Sequence changes in a nanobody against a Bacillota SCP2 domain

The target was an SCP2 sterol-binding domain-containing protein from Bacillota.

Target sequence: MATAEELREALEDFVFRYREEPRLKVMNRDWDRVLHVAPTDLPEGHFTLRVKDGDVFLEDGAPENPDMVLRATSDLLTDLFFGDISPTEPYMKGDLRIEASEEDTMRLDVITLMIWGE

Starting nanobody, numbered sequentially rather than by an antibody scheme: QVQLVESGGGLVQAGGSLTLSCVASGRTFSLYAMGWFRQAPGKEREFVAAIRWFGGKTNYADSVKGRFTISRDDAKNTVYLQMNSLKPEETAVYYCAAYKGSRRLDLPEKYAYWGQGTQVTVSS

Computed backbone of the complex, before any changes:
Amino acid sequence: MATAEELREALEDFVFRYREEPRLKVMNRDWDRVLHVAPTDLPEGHFTLRVKDGDVFLEDGAPENPDMVLRATSDLLTDLFFGDISPTEPYMKGDLRIEASEEDTMRLDVITLMIWGE
Amino acid sequence: QVQLVESGGGLVQAGGSLTLSCVASGRTFSLYAMGWFRQAPGKEREFVAAIRWFGGKTNYADSVKGRFTISRDDAKNTVYLQMNSLKPEETAVYYCAAYKGSRRLDLPEKYAYWGQGTQVTVSS
Repeated sequence: MATAEELREALEDFVFRYREEPRLKVMNRDWDRVLHVAPTDLPEGHFTLRVKDGDVFLEDGAPENPDMVLRATSDLLTDLFFGDISPTEPYMKGDLRIEASEEDTMRLDVITLMIWGE
Repeated sequence: QVQLVESGGGLVQAGGSLTLSCVASGRTFSLYAMGWFRQAPGKEREFVAAIRWFGGKTNYADSVKGRFTISRDDAKNTVYLQMNSLKPEETAVYYCAAYKGSRRLDLPEKYAYWGQGTQVTVSS
């Protein structure tokens, strides 16, 4: 099980990597979204990633009205946001649940590929 | 093709110092964790040190803490290992490696890119 501090570090790492890819700002400029990072095993480890004007911001706590929710164990979320594991297998196995529209889920997949794709 | 090239190895007397360098080419590793491993003849490759790109956090094997320092210069795409107070048992081929993630940096199977190694020989 990861701590809330470890998950926060992973999310900060992700935010920095996102910002190091200027194509993401262009791609997402009209894609304002609120993403709930929702650990199933860590009540104090809920976070918000807010996409606004193509930028991404990390906020503490669960959002009131998310557009998307990522549900997984704190350890899996930490691995995912640090880039230590691909989301594909956990998603297919049901260990990572993505509560989002089909279009938003595809957008998340593209973002992941642009940050960690070979 | 991505390449990591180590240099700075050689012969040194026990108690001496060496600085190893690892230069990456073919891609920028500024968002990668970088690690040093070593392998003595007939032994398994063992972890020496790693440095995470984000936050600059470092990890060291217990056997080298306080004597070895890992650092990086991302503008030069280079990672360094400063080795002080060298012991004869530290004679080995030293390898540089790169991994895009951040956890369990002591595990060699995490690393996707490896250099060819540089020989360090510590005489008594």

However plausible, the structures and binding effects described here were all predicted, and none was measured.

The first mutant changed Y to K at position 113 in CDR3 and ranked worse than the start, which remained the working design. The tyrosine had hydrogen-bonded to target E118, whereas lysine, despite its complementary charge, found no lasting partner. Binder K100 gained a hydrogen bond to the backbone of target G117, but binder S102 lost one to target D13.

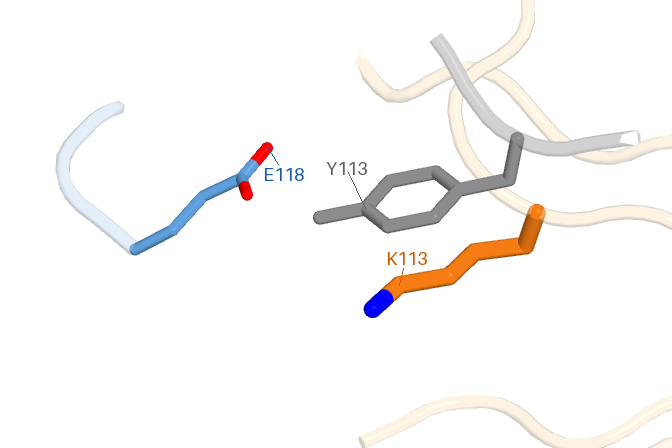
Y to K at position 113 beside target E118, with the old side chain gray, the new one orange and the target blue. Here and below, any dashes link polar atoms that lie close in one sampled model; a bond that most other predictions lack is treated as absent in the text.

Changing F to Y at position 54 in CDR2 also ranked worse. Both rings lay against target E12, D13 and F16, so the hydroxyl added no partner. Two losses elsewhere, binder L31 against target E20 and binder S102 with target D13, may have accounted for the decline.

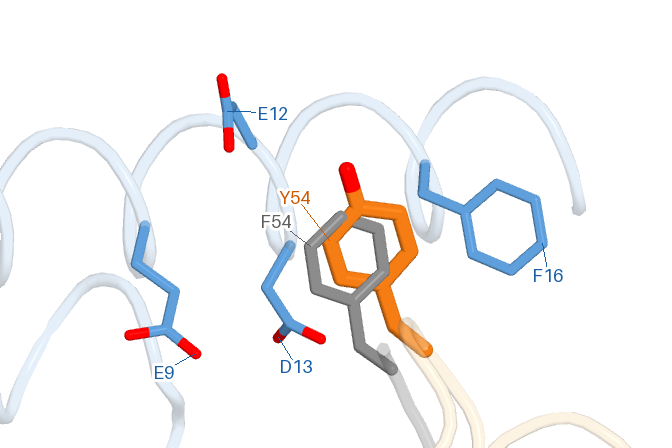
F to Y at position 54, with target E9, E12, D13 and F16.

The next mutant combined W to T at position 53 in CDR2 with K to R at position 100 in CDR3; it ranked better and became the working design. Tryptophan's packing against target D13, F16 and R17 gave way to a hydrogen bond from threonine to D13. Arginine kept the backbone hydrogen bond to target R17 and the packing on W116, and bonded to the target backbone at I115 and G117 instead of W116, although its charge lay near that of R17. Binder S30 gained a hydrogen bond to target E20, as did binder G101 and S102 to target R17, while binder R103 lost some packing. The richer polar network plausibly helped, but neither change could be credited alone.

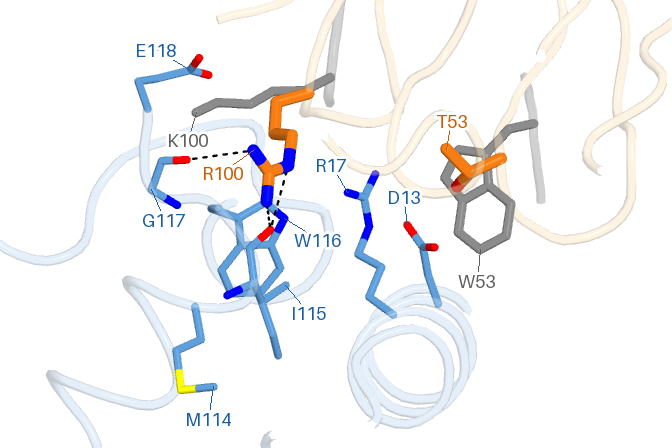
W to T at position 53 and K to R at position 100, with target D13, R17 and M114 through E118.

With Y to E at position 32 in CDR1, the design ranked far worse. The tyrosine had only grazed target E118, yet the mutant could not be placed reliably on the target. A carboxylate may have been repelled by this acidic surface, or the ring may have supported the binder's loops.

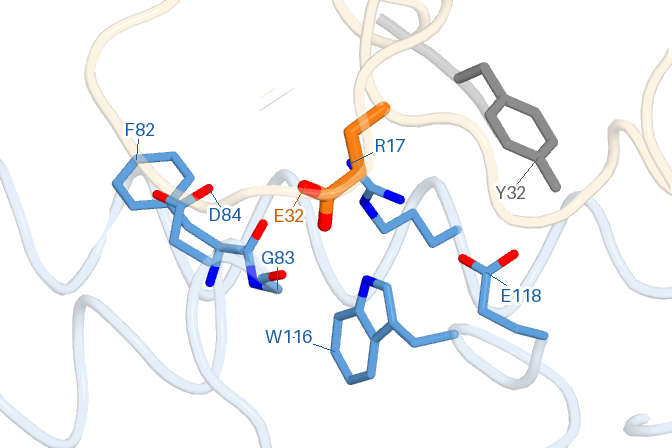
Y to E at position 32, overlaid on the earlier pose near target R17, D84 and E118.

Three simultaneous changes, R to Y at position 52, F to H at position 54 and R to F at position 100, ranked far worse. No dependable complex was predicted. In CDR2, R52 had formed a salt bridge with target E9 and F54 had covered target E12, D13 and F16, while R100 in CDR3 had bonded to the target backbone. Removing two arginines facing an acidic target was a likely cost, though inseparable from that of the histidine.

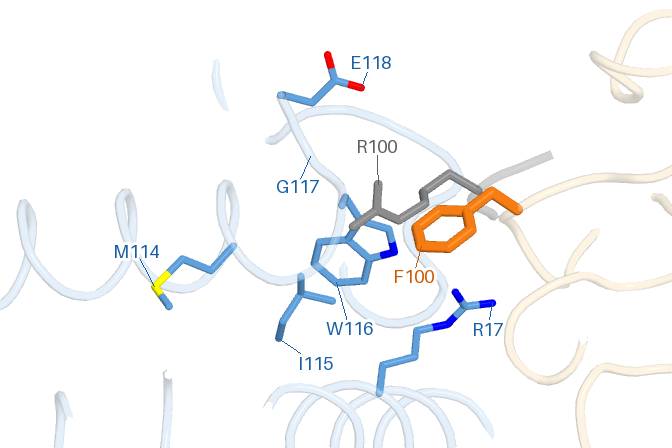
R to F at position 100, with target R17 and M114 through E118.

Pairing L to W at position 31 in CDR1 with T to M at position 53 likewise ranked far worse, leaving the binding mode uncertain. The leucine had rested against target R17 and E20, where tryptophan may have been too bulky, and methionine could not replace threonine's hydrogen bond to target D13.

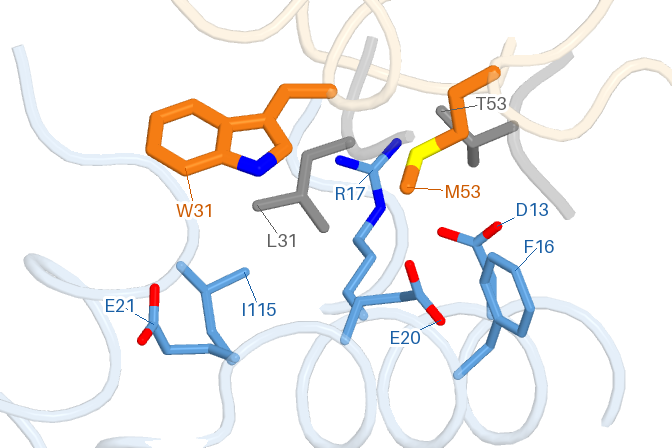
L to W at position 31 and T to M at position 53, with target D13, F16, R17 and E20.

A mutant carrying R to I at position 27 in CDR1, T to H at position 53 and F to T at position 54 ranked far worse. The histidine hydrogen-bonded to target D13 and R17 and lay against D13 and F16, but T54 scarcely reached the helix that phenylalanine had covered. I27 lost arginine's faint contact with the target's C-terminal end, and the bonds recently gained by binder S30, G101 and S102 disappeared. Together these losses apparently outweighed the new contacts.

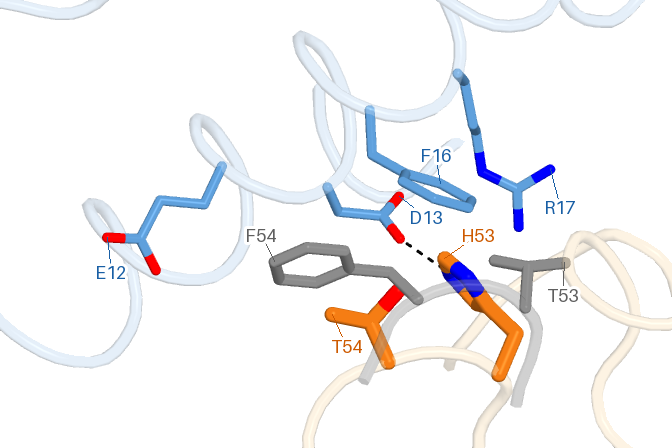
T to H at position 53 and F to T at position 54, with target E12, D13, F16 and R17.

The combination of L to K at position 31, S to G at position 102 and P to A at position 108 ranked better and was carried forward. K31 retained the backbone hydrogen bond to target R17 and added a salt bridge to target E21. In CDR3, G102 kept only serine's backbone bond to target D84, and position 108 had no stable contact before or after. Binder R103 gained a salt bridge and a hydrogen bond with target D75, and binder Y99 settled against target D84. The new charge pairs may have offset several lost hydrogen bonds, although no change was tested separately.

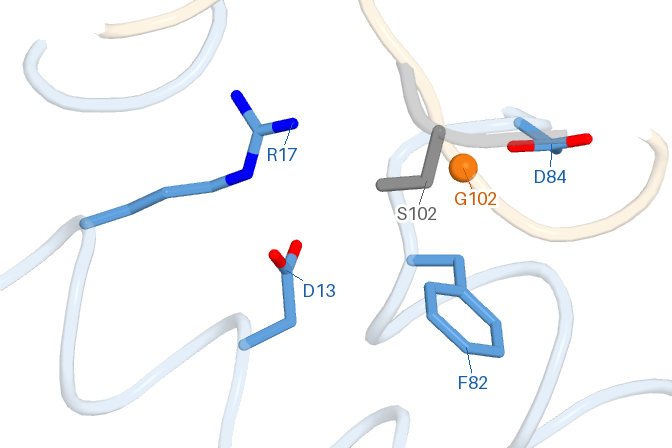
S to G at position 102, with target D13, R17, F82 and D84.

Changing Y to L at position 32, K to N at position 57 and G to V at position 102 gave a far worse ranking and no trustworthy complex. Asparagine could not preserve the salt bridge from K57 in CDR2 to target E9, and branched valine may have crowded the backbone contact with target D84. Binder Y32 had no stable target contact, so any cost of replacing it was probably indirect.

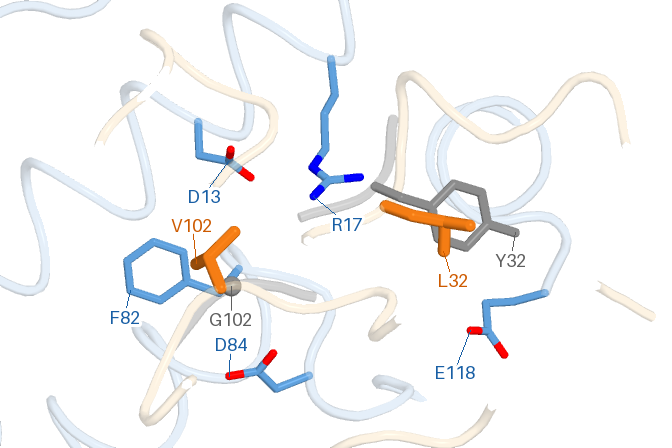
G to V at position 102 and Y to L at position 32, with target D13, R17, F82, D84 and E118.

On its own, G to T at position 101 in CDR3 ranked far worse. Glycine had lightly touched target R17 and F82 through D84; threonine hydrogen-bonded to target D13 and pressed against R17 and W116. Despite further gains elsewhere, binder R52 lost its salt bridge to target E9, and binder Y99 and G102 lost contacts with target D84. The added side chain seemed to displace its neighbours.

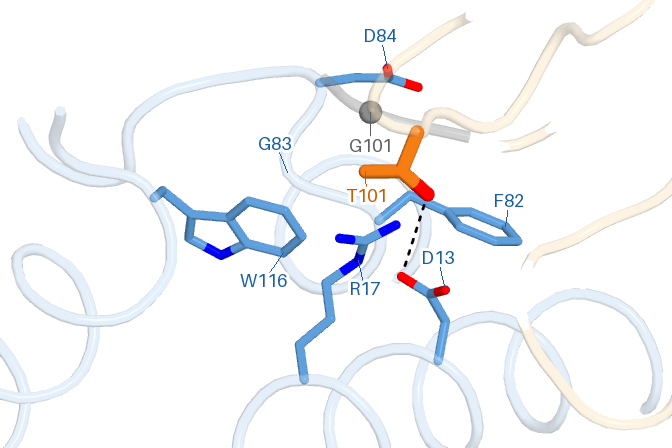
G to T at position 101, with target D13, R17, D84 and W116.

The mutant with F to S at position 54 and Y to L at position 113 ranked about level with the working design and was not retained. Serine still touched target F16 and hydrogen-bonded to D13, which, with added contacts from binder G101 and R103, may have compensated for the missing ring. Neither residue at position 113 engaged the target consistently.

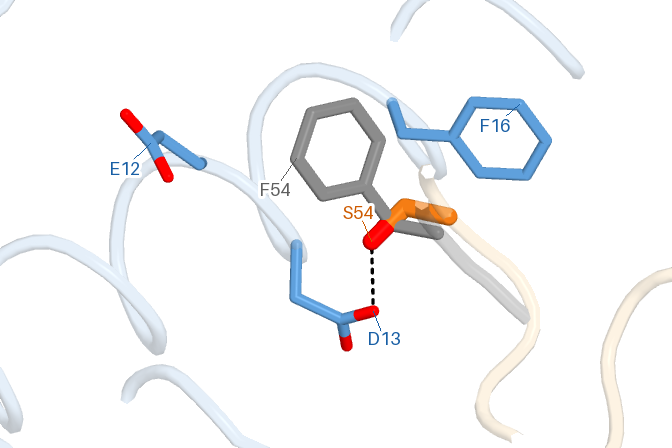
F to S at position 54, with target E12, D13 and F16.

A charge reversal in CDR3, R to E at position 103, ranked far worse. Arginine had formed salt bridges with target D75 and D79 and lain against T78 and F82. Glutamate would presumably be repelled there, and no reliable pose emerged.

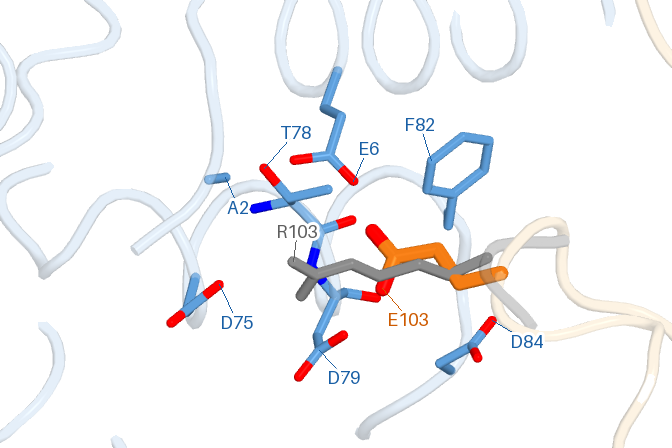
R to E at position 103, overlaid on the earlier pose near target D75, T78, D79 and F82.

Changing A to N at position 33 in CDR1 ranked better, giving a new working design. Alanine had no lasting contact and asparagine merely brushed target R17, so direct contacts explained little. The effect may have come through CDR3, where G102 and R103 gained backbone hydrogen bonds to target F82 and D84, respectively, although binder R52 lost contact with target F82 and binder T53 its bond to target D13.

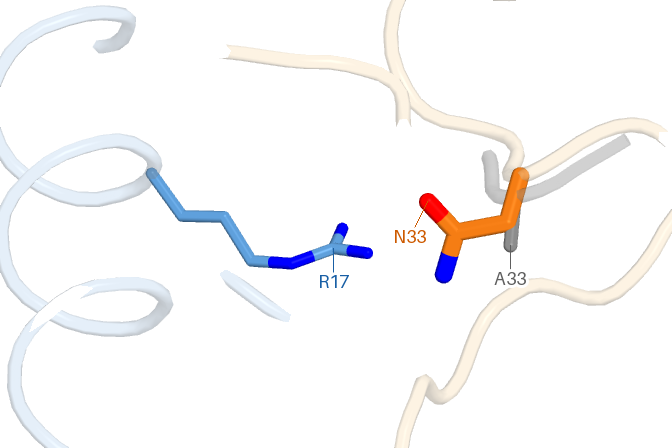
A to N at position 33, with target R17.

Repeated in this background, R to E at position 103 again ranked far worse. Arginine had still paired with target D75 and D79, and the mutant's uncertain placement was again consistent with charge repulsion.

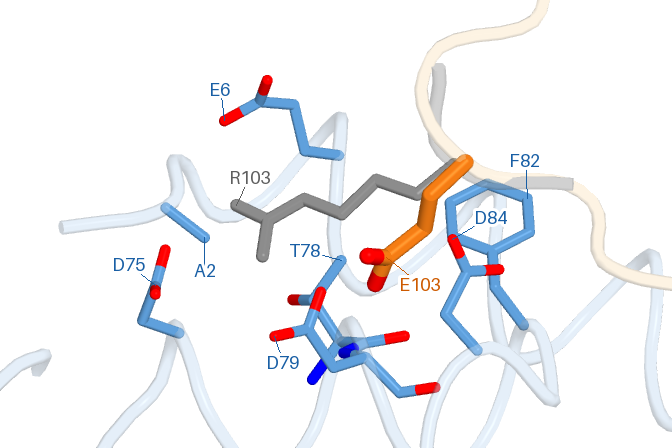
R to E at position 103, overlaid on the preceding design's pose near target D75, D79, F82 and D84.

The change of G to P at position 55 in CDR2 ranked better and was kept. Glycine had made no persistent contact, whereas the proline ring rested on target F16. It added nonpolar contact and may also have stiffened the loop.

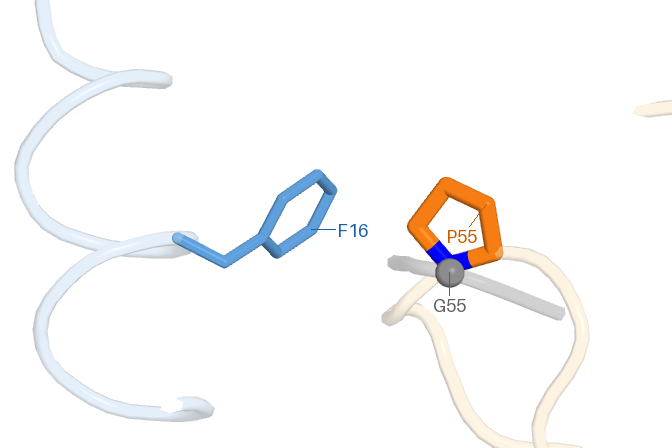
G to P at position 55, with target F16.

This mutant was the best design overall and ranked far better than the start, with a confidently predicted interface. It carried K31, N33, T53, P55, R100, G102 and A108.

Final sequence: QVQLVESGGGLVQAGGSLTLSCVASGRTFSKYNMGWFRQAPGKEREFVAAIRTFPGKTNYADSVKGRFTISRDDAKNTVYLQMNSLKPEETAVYYCAAYRGGRRLDLAEKYAYWGQGTQVTVSS

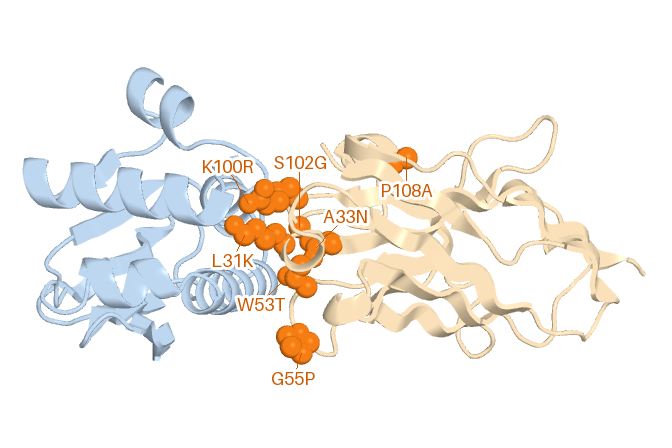
The final complex, with the target pale blue, the binder pale orange and side chains differing from the start as orange spheres.

Overall, the predictions favored basic binder side chains facing the target's acids: above all R103 at D75 and D79, alongside K31 at E21, R100 at E118 and K110 at D84, which binder Y99 also contacted. They favored nonpolar cover of target F16 by binder F54 and P55, although serine at 54 was tolerated in one double mutant, with binder R52 and R100 lying against target F82 and W116, respectively. Glycines suited binder positions 101 and 102, where CDR3 approached target R17, F82 and D84 through its backbone. The predictions disfavored glutamate at binder positions 32 and 103, threonine at 101, tyrosine at 54 and lysine at 113, as well as the combinations that put larger residues back at 53 or stripped positive charge from 52, 57 or 100.